The surface this nanobody covers is made of a short strand, the loop leading into it and one face of a neighbouring helix. It belongs to a DUF5655 domain-containing protein from Nitrososphaeria. None of what follows has been tested at the bench: the structures and all changes in binding are computed.

Target sequence: MSKFGFYPEKSGISFESHLEGLEEQTRALLLNLRTFIKSLGDNVIEEPRPHRIAYAKSLNFRIFVDVQPKDDSLIISIRKGRTDPLITCIVKSPSELEVIKVQISEAYSKIK

Starting nanobody: EVQLVESGGGLVQAGGSLRLSCVASGITIDNHLMAWYRQPPGNERDWVATILFEHEVYADSVKGRFTVSRDNAKNTLYLQMNSLEPEDTATYYCWDNLNNIWGQGTLVTVSS

Here is the predicted structure of the unmutated complex.
């Protein structure tokens, strides 16, 4: 069963549309993050939405990370599990992204 | 009232050690990305270290000498600084990523 919002191009939003208007460093961070998230496994689903990009595992369709691009930053929310606190960070630099990637990898591993 | 308050700065001889503290009030920081920055006299603010849970990233200039840590029960972030050099002289600031809040800073002066 696909999750609500799984339908391809439900609002006509592509990943590429989220690159528009970003400062150069923010665009680079988003592209780097996207490559990392998709590398976690073949079962990663990327679902672009009007203001954010959701990532889920195909088996359970549970969202484990949301990425909301802004002009100069990425707002990243990470869901490790039902009982775990939501982790939200505002990323403007590679050093911030580095610690976030660790948390994303852990969330991917925990979500079944 | 949300505040971050640094303490522990002072005058120290080269080769010495200091531990800085950053106490948060009005927010709980246990799941926040937190960082230490420093501003040398007459210069811009430089990144020192970042922590999220137990994952730490350091600037090359401080690796092996500085350790960032936190005590969630005390809502406090720490920076242990060992093998201090005159180039470490700066005002040190803690920073809460999610709320974009800085402390007032604590001055560290390292004499040769």
């Amino acid at each position: 069963m696909s999750k609500f919002g799984f339908y391809p191009e439900k609002s006509g939003i592509s990943f590429e549309s989220h690159l528009e208007g970003l400062e150069e460093q923010t665009r680079a961070l988003l592209l780097n993050l996207r490559t990392f998230i998709k590398s976690l496994g073949d079962n990663v689903i990327e679902e672009p939405r009007p203001h954010r990009i959701a990532y889920a595992k195909s088996l359970n369709f549970r969202i484990f990370v949301d990425v909301q691009p802004k002009d100069d930053s990425l707002i990243i929310s990470i869901r490790k599990g039902r009982t775990d606190p939501l982790i939200t960070c505002i990323v403007k630099s590679p050093s911030e992204l580095e610690v976030i990637k660790v948390q994303i990898s852990e969330a991917y591993s925990k979500i079944k | 009232e949300v505040q971050l308050v640094e303490s522990g700065g002072g005058l120290v001889q080269a080769g010495g050690s200091l531990r800085l503290s950053c106490v948060a009030s009005g927010i709980t920081i246990d799941n926040h990305l937190m960082a230490w920055y420093r501003q040398p006299p007459g210069n811009e603010r430089d990144w020192v270290a970042t922590i999220l849970f137990e994952h730490e990233v350091y600037a090359d200039s401080v690796k092996g000498r500085f350790t960032v840590s936190r005590d969630n029960a005390k809502n406090t972030l720490y920076l242990q600084m060992n093998s201090l050099e005159p180039e470490d002289t700066a005002t040190y600031y803690c920073w809460d990523n999610l709320n974009n809040i800085w402390g007032q800073g604590t001055l560290v002066t390292v004499s040769s």

Residues are numbered sequentially along each chain, without an antibody numbering scheme. The target's strand runs from Ile87 to Ile90, and its helix presents Ser95, Glu96, Val99, Val102, Gln103 and Glu106. The binder meets the strand and loop with Asn31, Asn97 and Leu98, lays most of CDR2 along the helix, and reaches both strand and helix with Leu33. Each candidate is compared with the baseline, the best design up to that point.

## Candidate 1: L98K

With L98K, predicted affinity falls sharply. The binder's Leu98, in CDR3, rests against Thr88 on the target's strand, whereas the lysine version cannot be placed on the target with confidence. A flexible, charged side chain is probably a poor substitute for leucine's compact, nonpolar cover. The starting design remains the baseline.

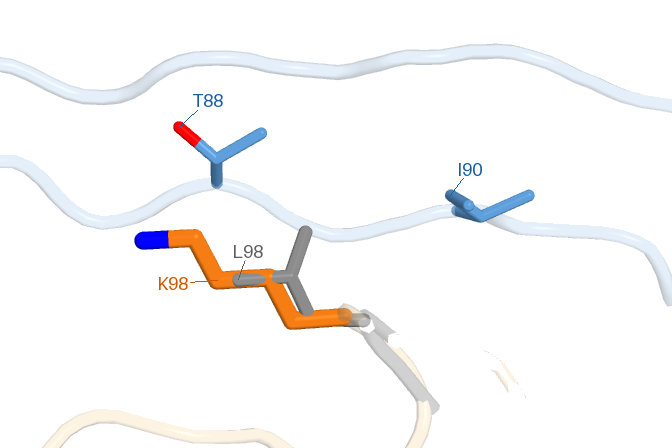
L98K beside target Thr88 and Ile90, with the old side chain in gray, the new one in orange and the target's residues in blue. Dashes in these pictures mark polar contacts in a single prediction; only those that persist from model to model count as bonds in the text.

## Candidate 2: E56T

E56T outperforms the starting design in silico and becomes the baseline. Glu56 in CDR2 has no consistent contact with the target, and threonine only grazes the target's Val99. Removing a negative charge near a helix rich in glutamates may help, but the binder's Glu54 now sits near the like-charged target Glu106, so the contacts offer no clear explanation.

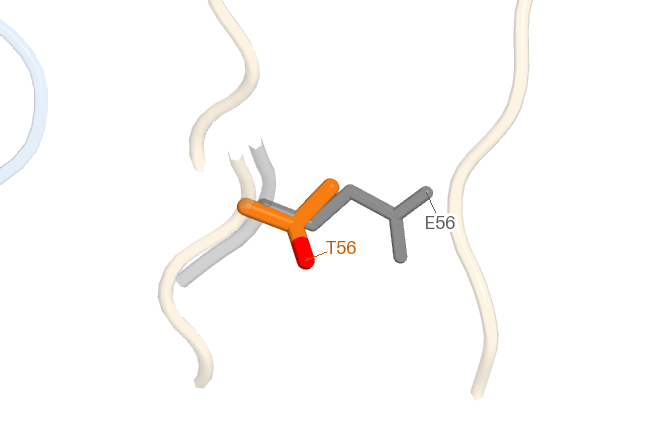
E56T, with no target residue near enough to be drawn.

## Candidate 3: V57A

V57A is predicted to be severely damaging, and is dropped. The binder's Val57 lies against Glu98 and Val99 on the target helix. With alanine, no reliable binding mode emerges, suggesting that valine's two methyl groups are needed to reach the helix surface.

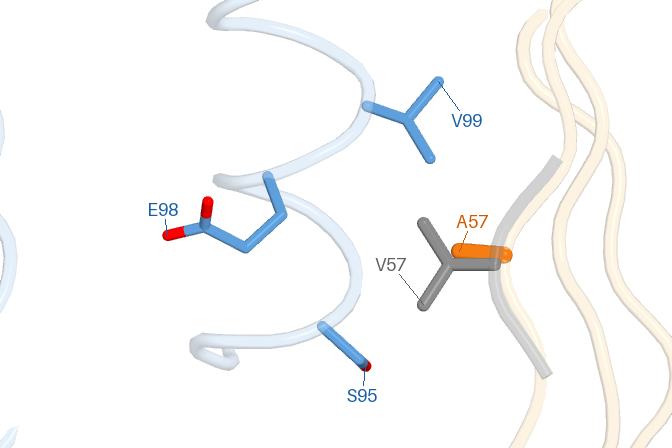
V57A with target Ser95, Glu98 and Val99.

## Candidate 4: L52P

The L52P candidate scores far below the baseline. Leu52 in CDR2 bridges the target's strand and helix, touching Ile87, Val99 and Gln103, and the proline variant has no dependable pose. Proline offers less nonpolar reach and also constrains the backbone, either of which could matter. Leucine stays.

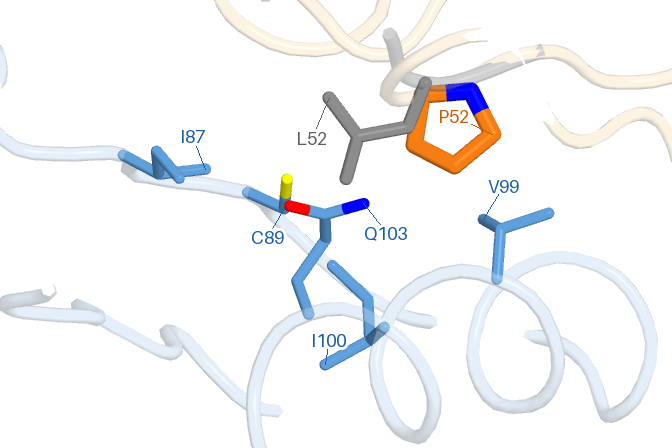
L52P laid onto the earlier design's pose, with target Ile87, Cys89, Val99, Ile100 and Gln103.

## Candidate 5: N97S

N97S brings a steep fall in predicted affinity and is set aside. Asn97 in CDR3 both hydrogen-bonds to the backbone of the target's Ile90 and nestles against that residue. Serine leaves the placement of the nanobody uncertain. It can form hydrogen bonds too, but may be too short to make this one.

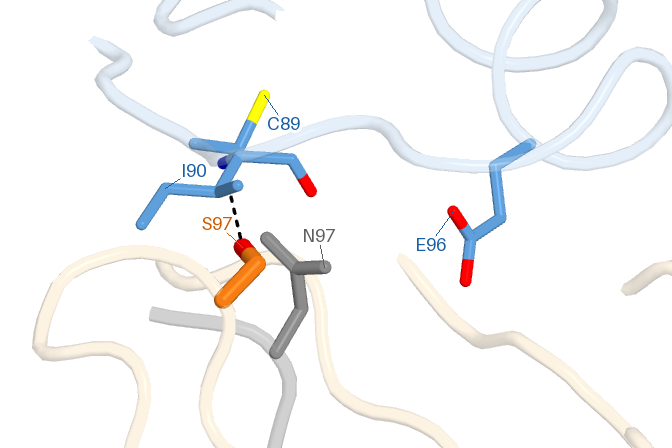
N97S near target Cys89, Ile90 and Glu96.

## Candidate 6: L33G and L98N

Together, L33G and L98N underperform by a wide margin in silico, and neither is kept. Leu33 in CDR1 sits among the target's Cys89, Glu96, Val99 and Ile100, while Leu98 covers target Thr88. The double mutant yields no convincing complex. Glycine removes one nonpolar side chain and asparagine turns the other polar, but the loss cannot be assigned to either alone.

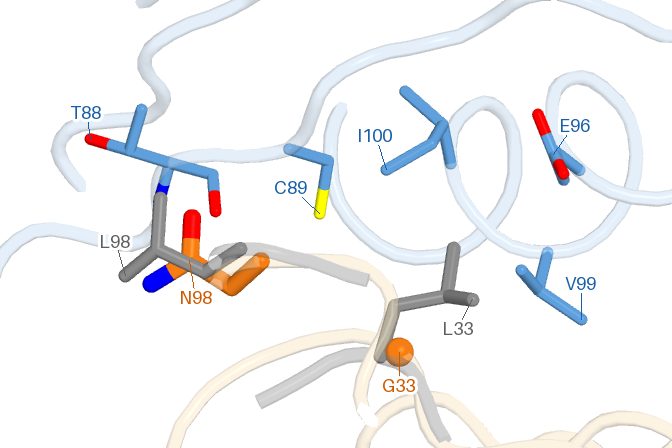
L33G and L98N laid onto the earlier design's pose, with target Thr88, Cys89, Glu96, Val99 and Ile100.

## Candidate 7: F53S

F53S scores well below the baseline, which is retained. The ring of Phe53 in CDR2 leans on the target's Ile87 and Gln103, where serine merely brushes Lys80 and Gln103.

The surrounding contacts shift as well. The binder's Asn31 picks up target Pro85, Leu52 gains Cys89 and a backbone hydrogen bond to Gln103, and Leu33 loses Val99. These additions apparently cannot make up for the broad aromatic face.

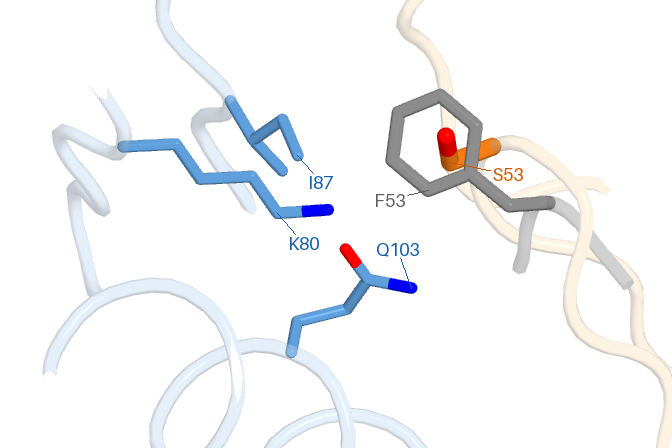
F53S with target Lys80, Ile87 and Gln103.

## Candidate 8: H55D

Predicted affinity falls with H55D, so histidine stays. His55 in CDR2 touches the target's Val102 and hydrogen-bonds to Glu106. Aspartate keeps the Val102 contact but bonds to Gln103 instead. The likely cost is electrostatic, since it adds a negative charge next to the binder's Glu54 and near the target's Glu106.

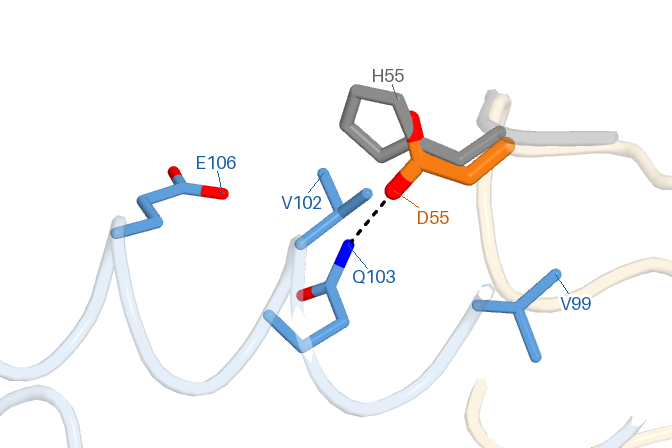
H55D alongside target Val99, Val102, Gln103 and Glu106.

## Candidate 9: V57S

V57S underperforms heavily in silico and is discarded. Where the binder's valine sits against target Glu98 and Val99, serine keeps only a glancing contact with Val99. Taken with alanine, this suggests that the position needs nonpolar bulk, which a hydroxyl does not supply.

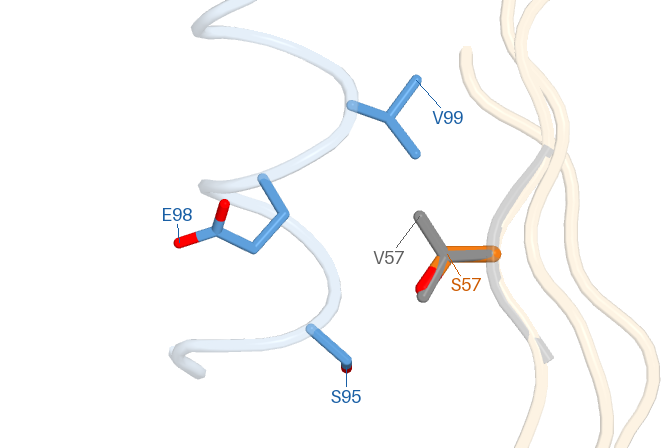
V57S facing target Ser95, Glu98 and Val99.

## Candidate 10: N97L

The model predicts N97L to be highly damaging, leaving the baseline unchanged. Leucine is close to asparagine in size, but its side chain cannot hydrogen-bond to the backbone of target Ile90, and no trustworthy pose is found. Serine offers polarity without the length and leucine the reverse, so the site seems to need both.

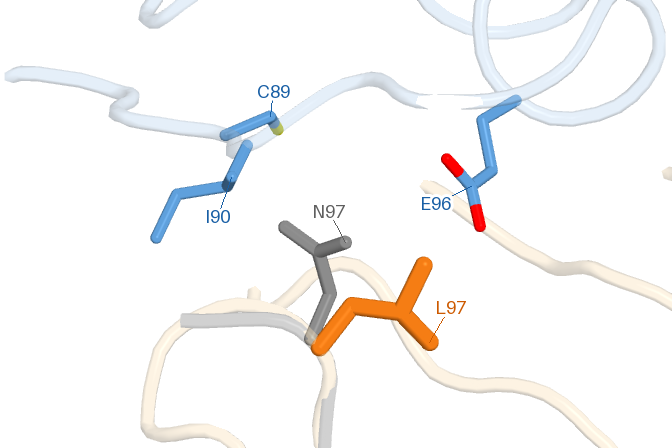
N97L laid onto the earlier design's pose, with target Cys89, Ile90 and Glu96.

## Candidate 11: L33D

For L33D, predicted affinity falls a long way, and the mutation is not carried forward. Leucine's contacts with target Cys89, Glu96, Val99 and Ile100 give way to an unresolved binding mode. Aspartate would have to shed water to enter this largely nonpolar groove, then sit beside the negative Glu96, which plausibly accounts for the result.

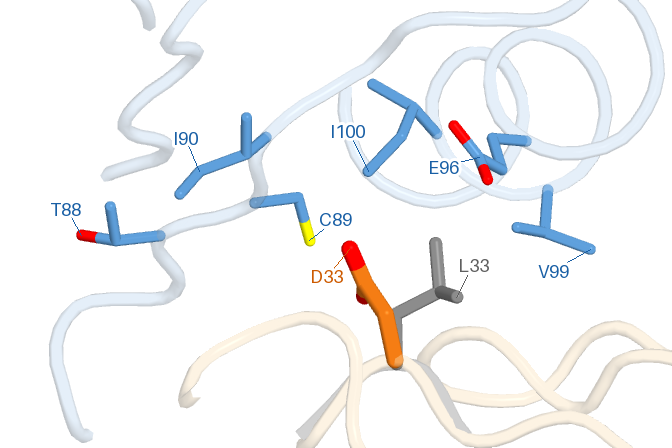
L33D laid onto the earlier design's pose, with target Thr88, Cys89, Ile90, Glu96, Val99 and Ile100.

## Candidate 12: L52D

L52D lands far below the baseline in silico and is rejected. Aspartate branches at the same carbon as leucine, but puts charged oxygens where methyl groups met the target's Ile87, Val99 and Gln103. The model no longer settles on a pose, so a similar outline appears not to be enough.

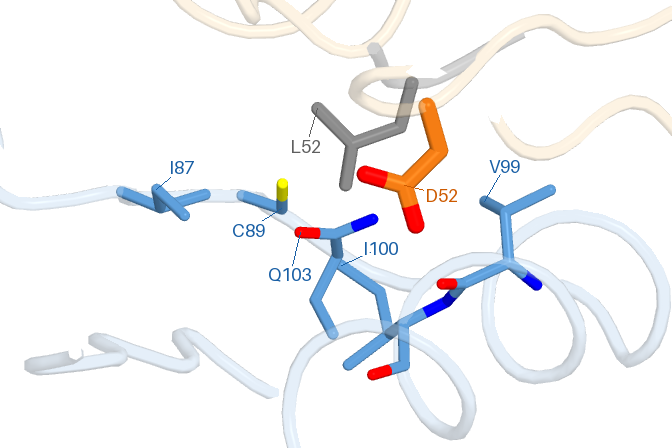
L52D laid onto the earlier design's pose, among target Ile87, Cys89, Val99, Ile100 and Gln103.

## Candidate 13: L52E

L52E is predicted to be very damaging, and the baseline holds. Glutamate has one more methylene than aspartate, yet it too trades leucine's contacts with target Ile87, Val99 and Gln103 for an uncertain placement. The extra length presumably does little to move the charge clear of this nonpolar patch.

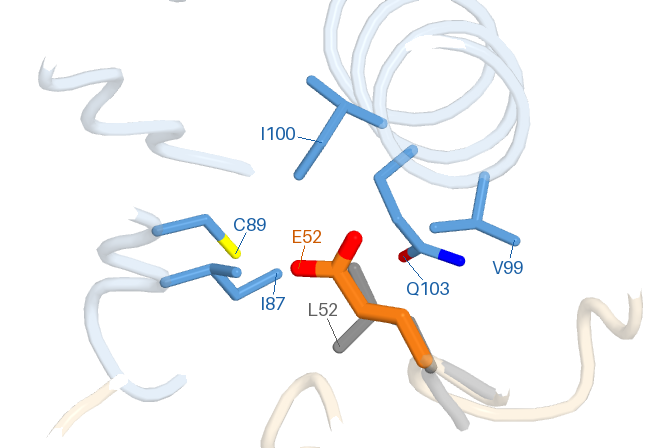
L52E laid onto the earlier design's pose, near target Ile87, Cys89, Val99, Ile100 and Gln103.

## Candidate 14: L33M and N99L

Predicted affinity rises with L33M and N99L, and both join E56T in the baseline. Met33 touches the same target residues as leucine: Cys89, Glu96, Val99 and Ile100. The binder's position 99, in CDR3, has no stable target contact as either asparagine or leucine, and its Trp95 loses contact with target Glu96.

Flexible, nonpolar methionine may fit the groove more comfortably, or Leu99 may influence the shape of CDR3. The contacts do not settle this, and neither mutation is tried alone.

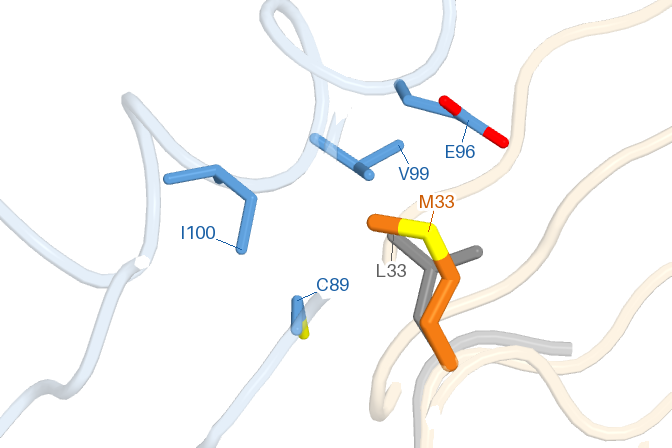
L33M with target Cys89, Glu96, Val99 and Ile100.

## Candidate 15: L52I

The L52I candidate underperforms the baseline by a large margin in silico and is not kept. Isoleucine still touches the target's Val99 and Gln103 but lacks leucine's contact with Ile87. The two side chains are isomers, so shape is the likely issue: branching closer to the backbone may change how CDR2 seats between strand and helix.

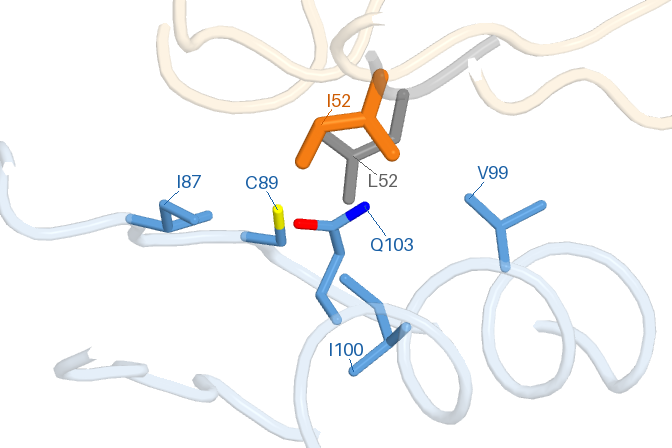
L52I among target Ile87, Cys89, Val99, Ile100 and Gln103.

## Candidate 16: H55T

H55T is predicted to be advantageous and enters the baseline. In the design it replaces, His55 touches only the target's Val102, without the earlier bond to Glu106. Threonine meets both Val99 and Val102. Its small, branched side chain probably suits the two valines, without bringing aspartate's charge.

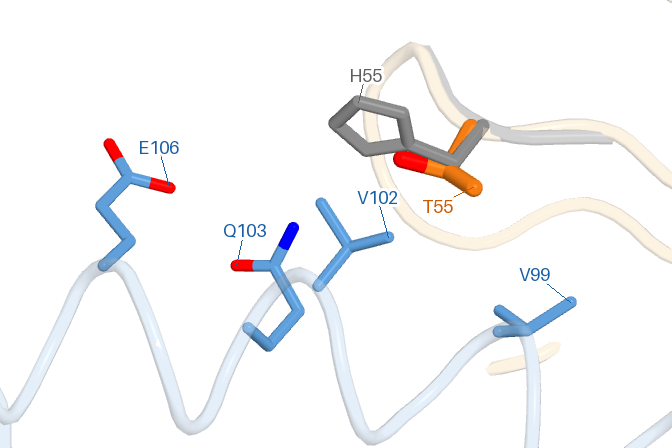
H55T beside target Val99, Val102, Gln103 and Glu106.

## Candidate 17: L52G

With L52G, the design scores far below the baseline, and leucine is retained. Leu52 here rests on the target's Val99 and Gln103. Glycine has no side chain to do so, and the predicted complex becomes unreliable. It probably both leaves a cavity and loosens CDR2.

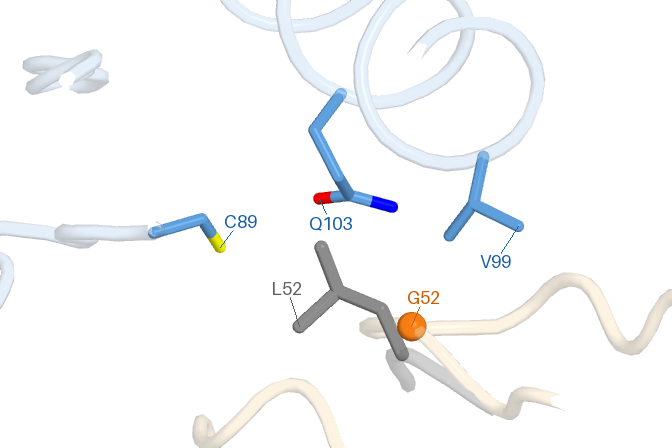
L52G laid onto the earlier design's pose, with target Cys89, Val99 and Gln103.

## The resulting design

The best design overall is candidate 16, carrying L33M, H55T, E56T and N99L. It scores far above the starting nanobody in silico, and its interface is predicted with confidence.

Final nanobody: EVQLVESGGGLVQAGGSLRLSCVASGITIDNHMMAWYRQPPGNERDWVATILFETTVYADSVKGRFTVSRDNAKNTLYLQMNSLEPEDTATYYCWDNLLNIWGQGTLVTVSS

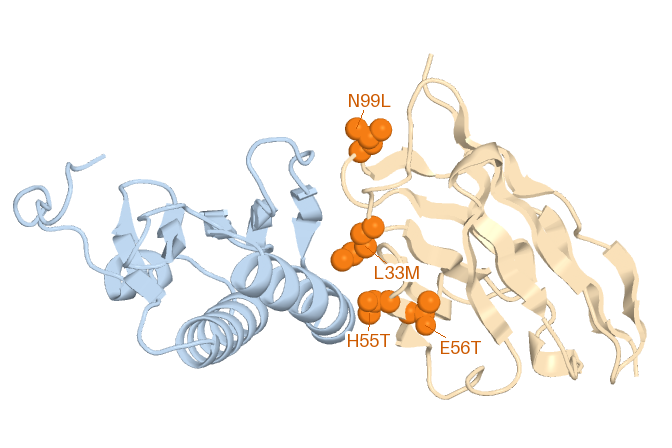
The whole final complex, with the target in pale blue, the binder in pale orange and the side chains that differ from the start as orange spheres.

## What this target wants

The predictions favor a close-fitting nonpolar cover around the target's Val99, supplied by the binder's Met33, Leu52, Thr55 and Val57. Position 52 does best with leucine, as even isoleucine fares much worse. Position 57 favors valine's bulk, position 33 accepts leucine or methionine, and position 55 prefers threonine to histidine or aspartate. At 56, just outside this patch, threonine is favored over glutamate.

Along the target's strand, the predictions favor aromatic Phe53 against Ile87, nonpolar Leu98 against Thr88, and Asn97 bonding to the backbone of Ile90. The binder's Asn31 bonds to the backbone of target Leu86 and its Trp47 touches Ser95, though neither is varied.

The changes to avoid, on these predictions, are shrinking the side chains at 52, 53, 57 or 97, removing the polar group at 97, and placing lysine at 98 or acidic residues at 33, 52 or 55.